Target, an Hpt domain-containing protein from Phenylobacterium: MKMSSPGDAGRVDFGFLDRLAAGDRGLMREVLEIFLEEAEGWKARLGDGRGPEAADVIHTLKGSGRAVGAHALGDLCEDWEMGEFEEVDGILLELAQAEAEIRDWLAG

Starting minibinder: DEDEDENEEELERLMELYRELLRELLRARKALRAGAKDKGSARNRRAVEDVREALDMVVDAIEELMQ

The two are predicted to dock like this:
């Protein structure tokens, strides 16, 4: 079975964000730039996920990711909050992928 | 069934609120950057956090309604 569908377009649902912004591409750019700027601080505060800020960072990352259409990132953060896993490597990988897509969108 | 019309109206209201809150977030972040060297940084940081929390709540409501 080949899953060659173009549905693997990415980790960020830009269509969802476009709908939220009512087609205002300037507003989309602003929110995506905010996400990229704040992601550096979130990663620093999260560290290996064992520090005292981890729960607060993951909660913020969940909401911020969902706000830009990073649904899978938000879901991973929620699963972490529910105790489904303790490591943050998967969350950080998903975040990095979302960041790459956002940078590509902003450059295009 | 006219339940779809009511949901769509609520979704439109929430999306408008999302945009208003996002613009407020942009203003709050500008204020934070402008005051980063000042003693007002904690107050400005709290303002950004308050708007972000409101924005998160609105996005949650939007996602629930769209399911």
């Amino acid at each position: 079975m080949k899953m060659s569908s173009p549905g693997d377009a990415g980790r960020v649902d830009f269509g969802f964000l476009d709908r939220l912004a009512a087609g205002d591409r300037g507003l989309m750019r602003e929110v995506l730039e905010i996400f990229l700027e704040e992601a550096e601080g979130w990663k620093a505060r999260l560290g290996d996920g064992r520090g005292p800020e981890a729960a607060d960072v993951i909660h913020t990352l969940k909401g911020s990711g969902r706000a830009v259409g990073a649904h899978a990132l938000g879901d991973l953060c929620e699963d972490w909050e529910m105790g489904e896993f303790e490591e943050v490597d998967g969350i950080l990988l998903e975040l990095a992928q979302a960041e790459a897509e956002i940078r590509d969108w902003l450059a295009g | 069934d006219e339940d779809e019309d009511e949901n769509e109206e609520e979704l439109e209201r929430l999306m408008e609120l999302y945009r208003e809150l996002l613009r407020e977030l942009l203003r709050a972040r500008k204020a934070l950057r402008a005051g980063a060297k000042d003693k007002g940084s904690a107050r400005n940081r709290r303002a950004v956090e308050d708007v972000r929390e409101a924005l998160d709540m609105v996005v949650d409501a939007i996602e629930e309604l769209m399911q």

Every structure and outcome here is a computed prediction, with no laboratory measurement behind it.

Problem. The starting binder is the template, meaning the best design so far. Its Met15, in the first helix, rests against target Arg19 and Leu20. Is the Met15 to Ile design predicted to be a stronger binder?

Solution. No, weaker, and the template stays. No reliable bound arrangement emerges, so contacts cannot explain the loss.

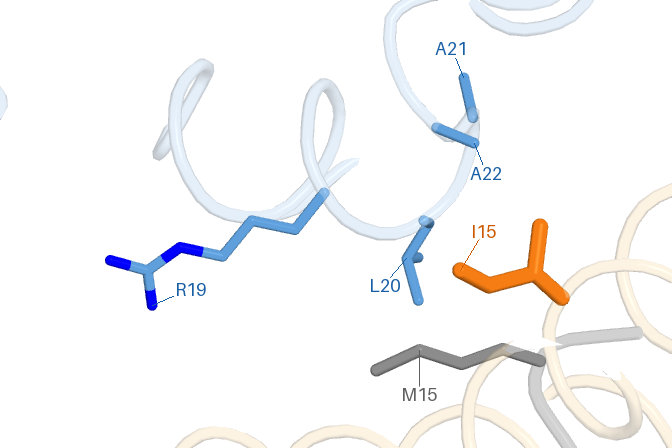
Met15 to Ile near target Arg19, Leu20, Ala21 and Ala22, with the old side chain gray, the new one orange and target residues blue. These views use one predicted model apiece and draw its polar contacts as dashes; the text counts only contacts that most of the models share.

Problem. Binder Arg33, in the first helix, has no consistent partner. With Arg33 to Lys, is the design predicted to bind more tightly than the template?

Solution. Yes, more tightly, and it becomes the template. Lys33 forms a salt bridge with target Glu37, which probably outweighs the loss of binder Glu63's contacts with target Arg66.

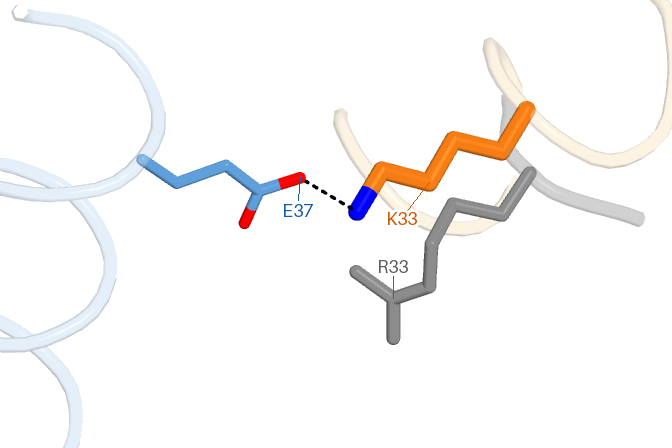
Arg33 to Lys beside target Glu37.

Problem. A design combines Asn7 to Arg, Arg19 to Ile, Leu26 to Ile and Ser41 to Ala. Binder Arg19 hydrogen-bonds to the backbone of target Leu20 and touches Ala21, Ala22 and Leu27. Binder Leu26 meets target Glu30 and Ile34, while Asn7 and Ser41 lack steady partners. Is this likely to hurt the interaction?

Solution. Yes, it likely hurts it badly, and the design is dropped. Its placement is uncertain. Ile19 cannot make a side-chain hydrogen bond, but any of the four substitutions could contribute.

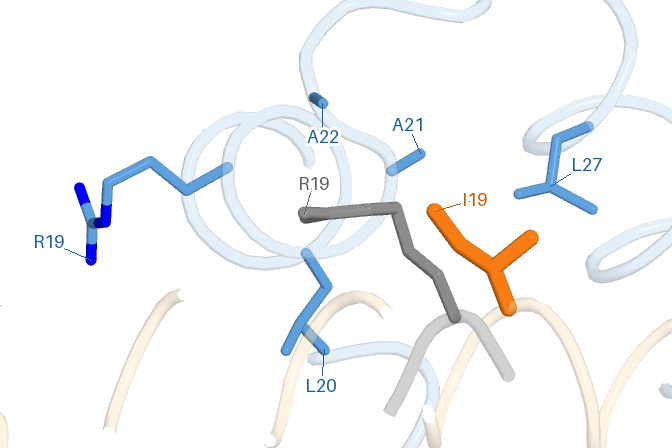
Arg19 to Ile near target Arg19, Leu20, Ala21, Ala22 and Leu27.

Problem. Binder Arg29, in the first helix, lies against target Ile34 and Glu38 and forms salt bridges with Glu37 and Glu38. Is predicted binding up, down or flat after Arg29 to Val?

Solution. Sharply down, so Arg29 stays. The model finds no convincing complex, probably because short, neutral valine cannot pair with the two glutamates.

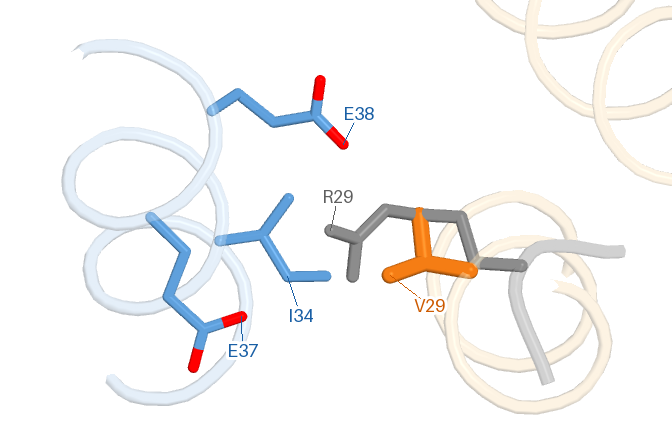
Arg29 to Val near target Ile34, Glu37 and Glu38.

Problem. In the first helix, Met15 touches target Arg19 and Leu20, and Tyr18 touches Leu20 and hydrogen-bonds to the Ala67 backbone. Binder Arg23 meets target Leu27 and pairs with Asp24, as Lys33 does with Glu37. Do Met15 to Trp, Tyr18 to Ile, Arg23 to Ser and Lys33 to Met together strengthen or weaken the modelled complex?

Solution. They weaken it greatly and are discarded. No dependable docking remains. Removing two positive charges and a hydroxyl may be costly, though the effects cannot be separated.

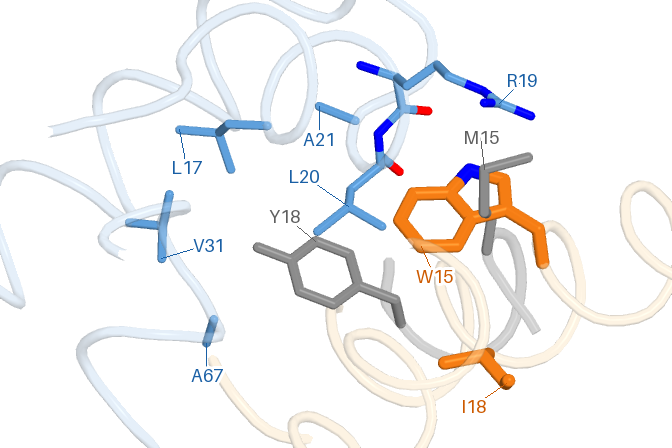
Met15 to Trp and Tyr18 to Ile, overlaid on the template's pose near target Leu17, Arg19, Leu20, Ala21, Val31 and Ala67.

Problem. Binder Leu26, in the first helix, leans on target Glu30 and Ile34. Is the Leu26 to Val design predicted to be stronger than the template?

Solution. No, much weaker, and it is set aside. Val26 keeps both partners, but in the second helix Asp56 loses target Gly63, and Val59 loses target Arg66 and Ala67. In this template, the smaller side chain may change how the helix pair sits.

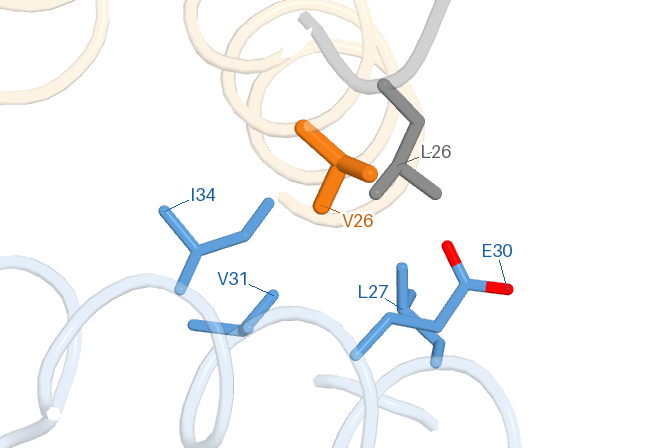
Leu26 to Val near target Leu27, Glu30, Val31 and Ile34.

Problem. Binder Arg19 hydrogen-bonds to the target's Leu20 backbone and lies along Ala21, Ala22 and Leu27. Is tighter binding expected from Arg19 to Val?

Solution. No; predicted binding is far weaker, so the template stands. The binder has no well-defined placement. Valine probably lacks both the reach and the hydrogen-bond donor that this helix end and loop favor.

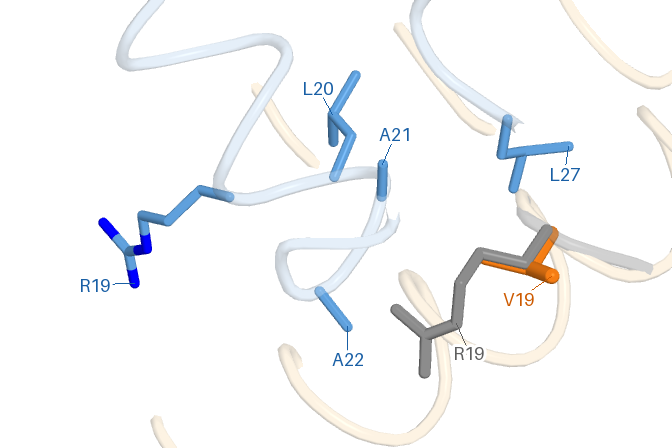
Arg19 to Val, overlaid on the template's pose near target Arg19, Leu20, Ala21, Ala22 and Leu27.

Problem. Binder Glu63, in the second helix, now touches target Phe16 and hydrogen-bonds to His71. Is Glu63 to Asp likely to hurt the interaction?

Solution. Yes, it likely hurts it severely and is not kept. Asp63 holds no steady contact. It keeps the charge but, with one methylene fewer, presumably misses His71 and offers Phe16 too little nonpolar surface.

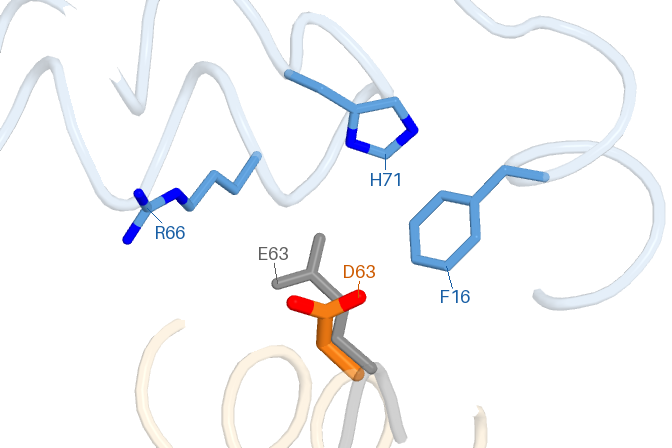
Glu63 to Asp near target Phe16, Arg66 and His71.

Problem. Binder Leu22 sits against target Leu27 and Val31, while Glu8 has no regular partner. In the second helix, Arg52 pairs with target Glu38 and Asp56 touches target Gly63. Is predicted binding up, down or flat after Glu8 to Asn, Leu22 to Met, Arg52 to Gly and Asp56 to Thr?

Solution. Far down, leaving the template unchanged. The complex cannot be placed with confidence. Gly52 removes a charge and may loosen its helix, but it is only one of four suspects.

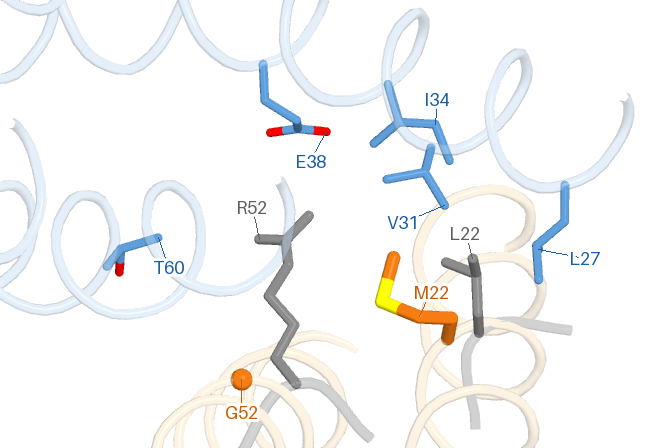
Leu22 to Met and Arg52 to Gly near target Leu27, Val31, Ile34, Glu38 and Thr60.

Problem. Binder Glu8, early in the first helix, makes no lasting target contact. Does Glu8 to Tyr strengthen or weaken the predicted complex?

Solution. It weakens it greatly, so Glu8 stays. Tyr8 makes no lasting contact either, leaving the result unexplained.

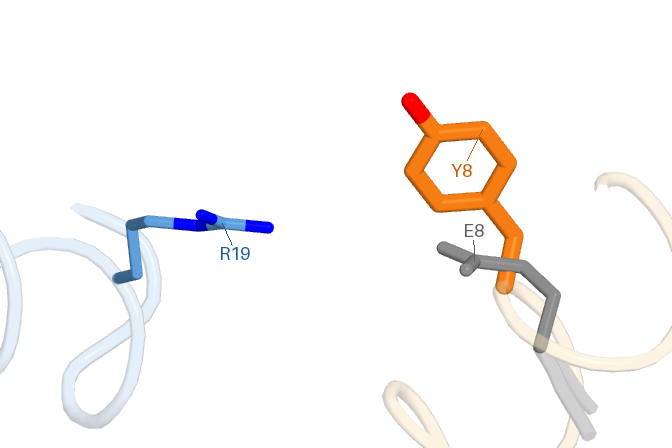
Glu8 to Tyr, shown with target Arg19.

Problem. Binder Arg19 still bonds to the target's Leu20 backbone and touches Ala21, Ala22 and Leu27. Is Arg19 to Ile, by itself, predicted to give a stronger binder?

Solution. No, a much weaker one, and it is dropped. No credible docking appears. This substitution alone is enough for a large loss, and its resemblance to the valine result suggests that branched hydrocarbon cannot replace arginine's long, polar side chain.

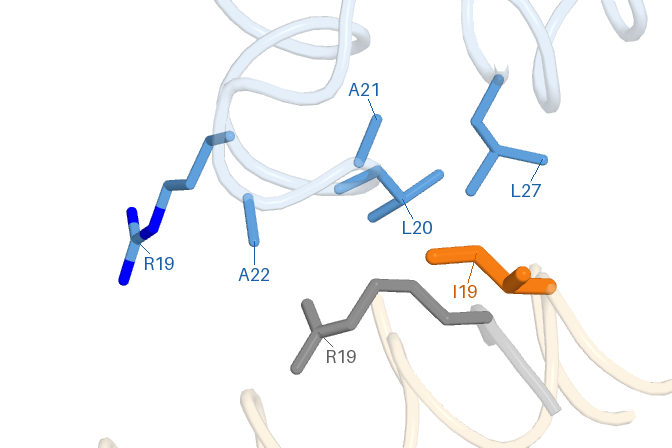
Arg19 to Ile near target Arg19, Leu20, Ala21, Ala22 and Leu27.

Problem. Binder Leu22, in the first helix, meets the hydrophobic target pair Leu27 and Val31. Is the Leu22 to Val design predicted to bind more tightly?

Solution. Yes, far more tightly, and it becomes the template. Val22 keeps both partners, while binder Leu25 gains target Ile34 and binder Leu55 gains target Ala67. The smaller side chain may let both helices settle closer.

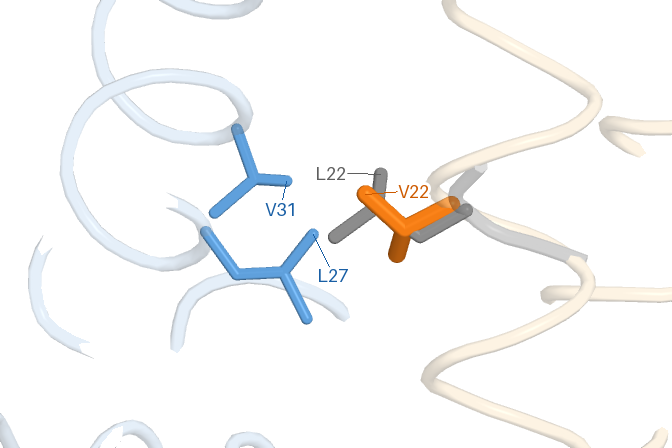
Leu22 to Val beside target Leu27 and Val31.

Problem. Binder Leu11, in the first helix, only grazes target Arg19. Is Leu11 to Ile likely to hurt the interaction?

Solution. No, the interaction probably stays about the same, and Leu11 is retained. Ile11 grazes the same residue. Binder Leu55 loses target Ala67, apparently at little cost.

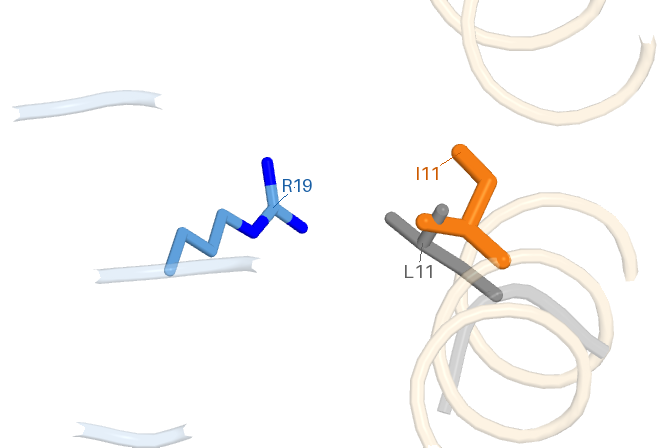
Leu11 to Ile near target Arg19.

Problem. Binder Leu11 again just brushes target Arg19. Is predicted binding up, down or flat after Leu11 to Gln?

Solution. Down, so the template holds. Gln11 has no steady contact. Binder Val59 gains target Phe16, but binder Tyr18 and Leu55 both lose target Ala67. Since isoleucine is tolerated, a nonpolar residue here may help keep the interface aligned.

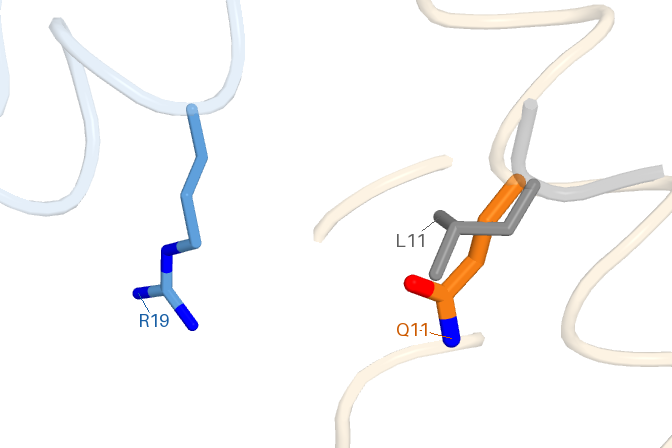
Leu11 to Gln near target Arg19.

Problem. Binder Leu26 touches target Glu30 and Ile34, binder Glu63 touches target Phe16, and Glu9 and Glu12 have no steady partners. Do Glu9 to Arg, Glu12 to Asp, Leu26 to Val and Glu63 to Leu together strengthen or weaken the modelled complex?

Solution. They strengthen it, and all four enter the template. Leu63 lies against target Phe16 and Arg66, plausibly suiting the ring and the arginine's hydrocarbon stem. Val26 keeps only Glu30, Arg9 and Asp12 find no partners, and binder Leu55 loses target Ala67. No single substitution can take the credit, and Val26, harmful earlier, evidently depends on its context.

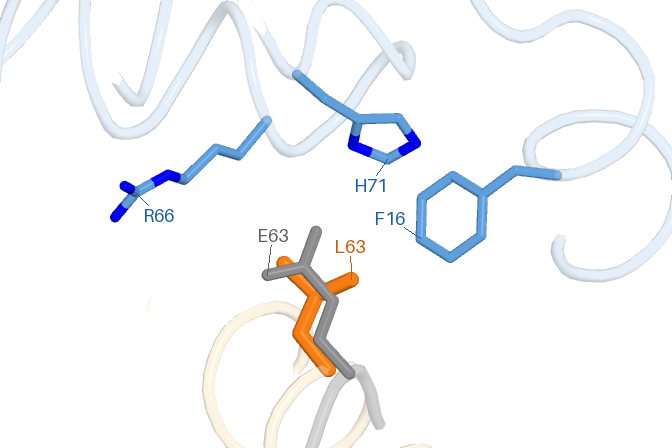
Glu63 to Leu near target Phe16, Arg66 and His71.

Problem. Binder Arg52, in the second helix, forms a salt bridge with target Glu38. Is the Arg52 to Lys design predicted to be a stronger binder?

Solution. No, roughly equivalent, and Arg52 stays. Lys52 makes the same bridge, suggesting that either long, positive side chain serves.

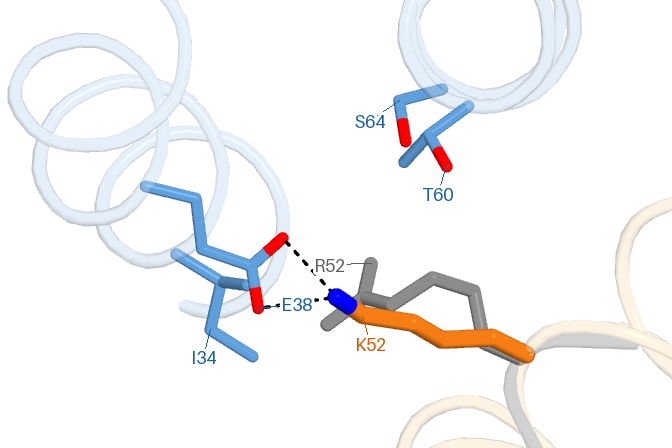
Arg52 to Lys near target Ile34, Glu38, Thr60 and Ser64.

Problem. Binder Val22 touches target Leu27 and Val31, and Leu25 touches target Ile34. Binder Arg29 meets target Ile34 and bridges Glu37 and Glu38, while Val59 rests on target Arg66 and Ala67. Is tighter binding predicted with Val22 to Met, Leu25 to Met, Arg29 to Ile and Val59 to Ala?

Solution. No; binding is predicted to be far weaker, and none is kept. Met22 adds target Leu20, Met25 shifts to Val31, Ile29 retains only Ile34, and Ala59 loses steady contact. Binder Arg19 also loses its hydrogen bond. The missing bridges may contribute, and a new one between binder Lys30 and target Glu30 does not rescue the design.

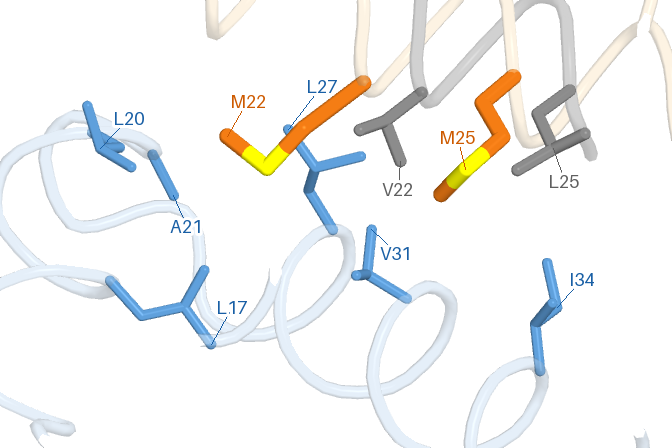
Val22 to Met and Leu25 to Met near target Leu17, Leu20, Ala21, Leu27, Val31 and Ile34.

Problem. Binder Tyr18 and Arg19 hydrogen-bond to the backbones of target Ala67 and Leu20, respectively, while Leu25 touches target Ile34 and Val26 touches target Glu30. Are Tyr18 to Phe, Arg19 to Ala, Leu25 to Lys and Val26 to Glu together likely to hurt the interaction?

Solution. Yes, they likely hurt it greatly, and the template stays. Phe18 meets target Leu20 and Val31, and Ala19 just skims Leu27, but both hydrogen bonds vanish. Glu26 brings a like charge close to target Glu30. Together these probably outweigh Lys25's new bridge to target Glu38.

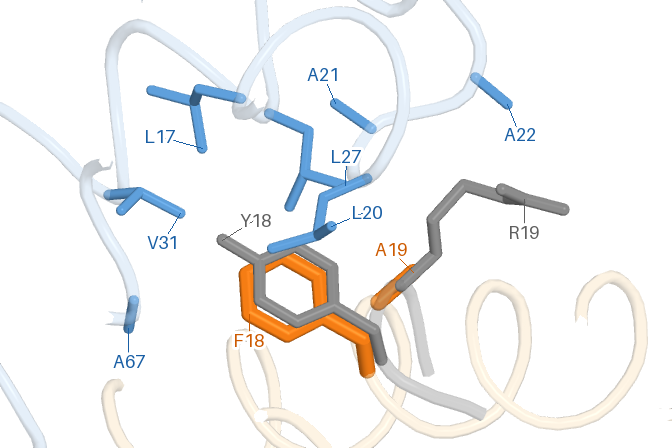
Tyr18 to Phe and Arg19 to Ala near target Leu17, Leu20, Ala21, Ala22, Leu27, Val31 and Ala67.

Problem. In the current template, Met15 rests against target Arg19 and Leu20. Is predicted binding up, down or flat after Met15 to Ile?

Solution. About flat, so Met15 stays. Ile15 keeps only Leu20, and binder Arg19 moves its hydrogen bond from the target's Leu20 backbone to that of Ala21. This template may be better anchored than the starting binder, where the same substitution scores as a loss.

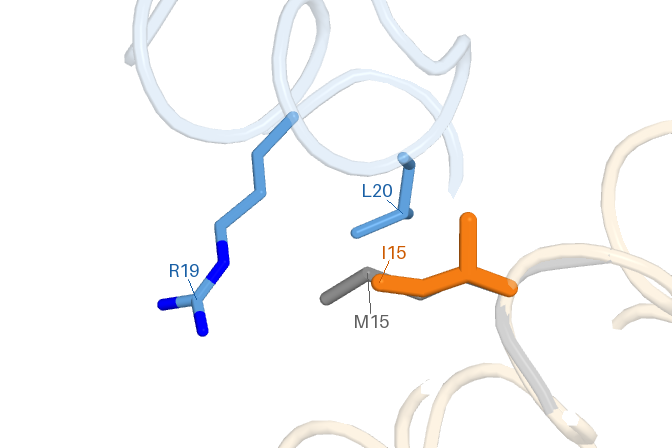
Met15 to Ile beside target Arg19 and Leu20.

The best design carries Glu9 to Arg, Glu12 to Asp, Leu22 to Val, Leu26 to Val, Arg33 to Lys and Glu63 to Leu. It is predicted to bind far better than the starting binder, with a confidently modelled interface.

Final binder: DEDEDENERELDRLMELYRELVRELVRARKALKAGAKDKGSARNRRAVEDVREALDMVVDAILELMQ

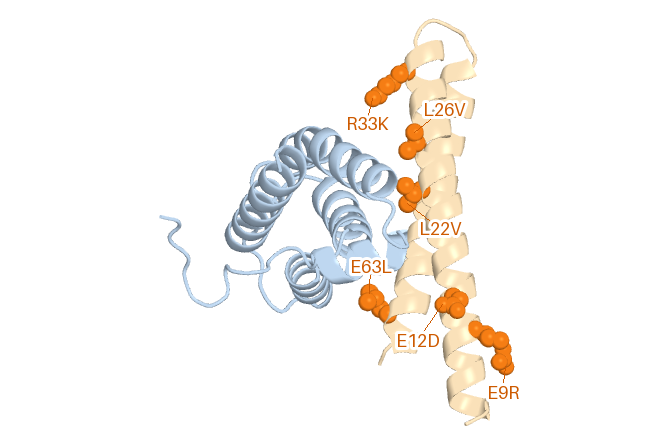
The final complex, with the target pale blue, the binder pale orange and side chains that differ from the start as orange spheres.

The predictions favor a binder that covers the target's hydrophobic surface and meets its acidic edge. Binder position 22 favors compact valine against target Leu27 and Val31. Nonpolar residues at 15, 25, 59, 62, 63 and 66 cover target Phe16, Leu20, Ile34 and Ala67. Long, positive side chains at binder positions 29, 33 and 52 suit target Glu37 and Glu38. Binder Arg19 and Tyr18 supply hydrogen bonds to the target backbone, with the evidence strongest for keeping Arg19.

The predictions disfavor branched nonpolar residues at binder positions 19 and 29, aspartate at 63, glutamine at 11, tyrosine at 8 and probably a negative charge at 26. Substitutions at 15 and 26 fare differently in different templates, so they need judging in context.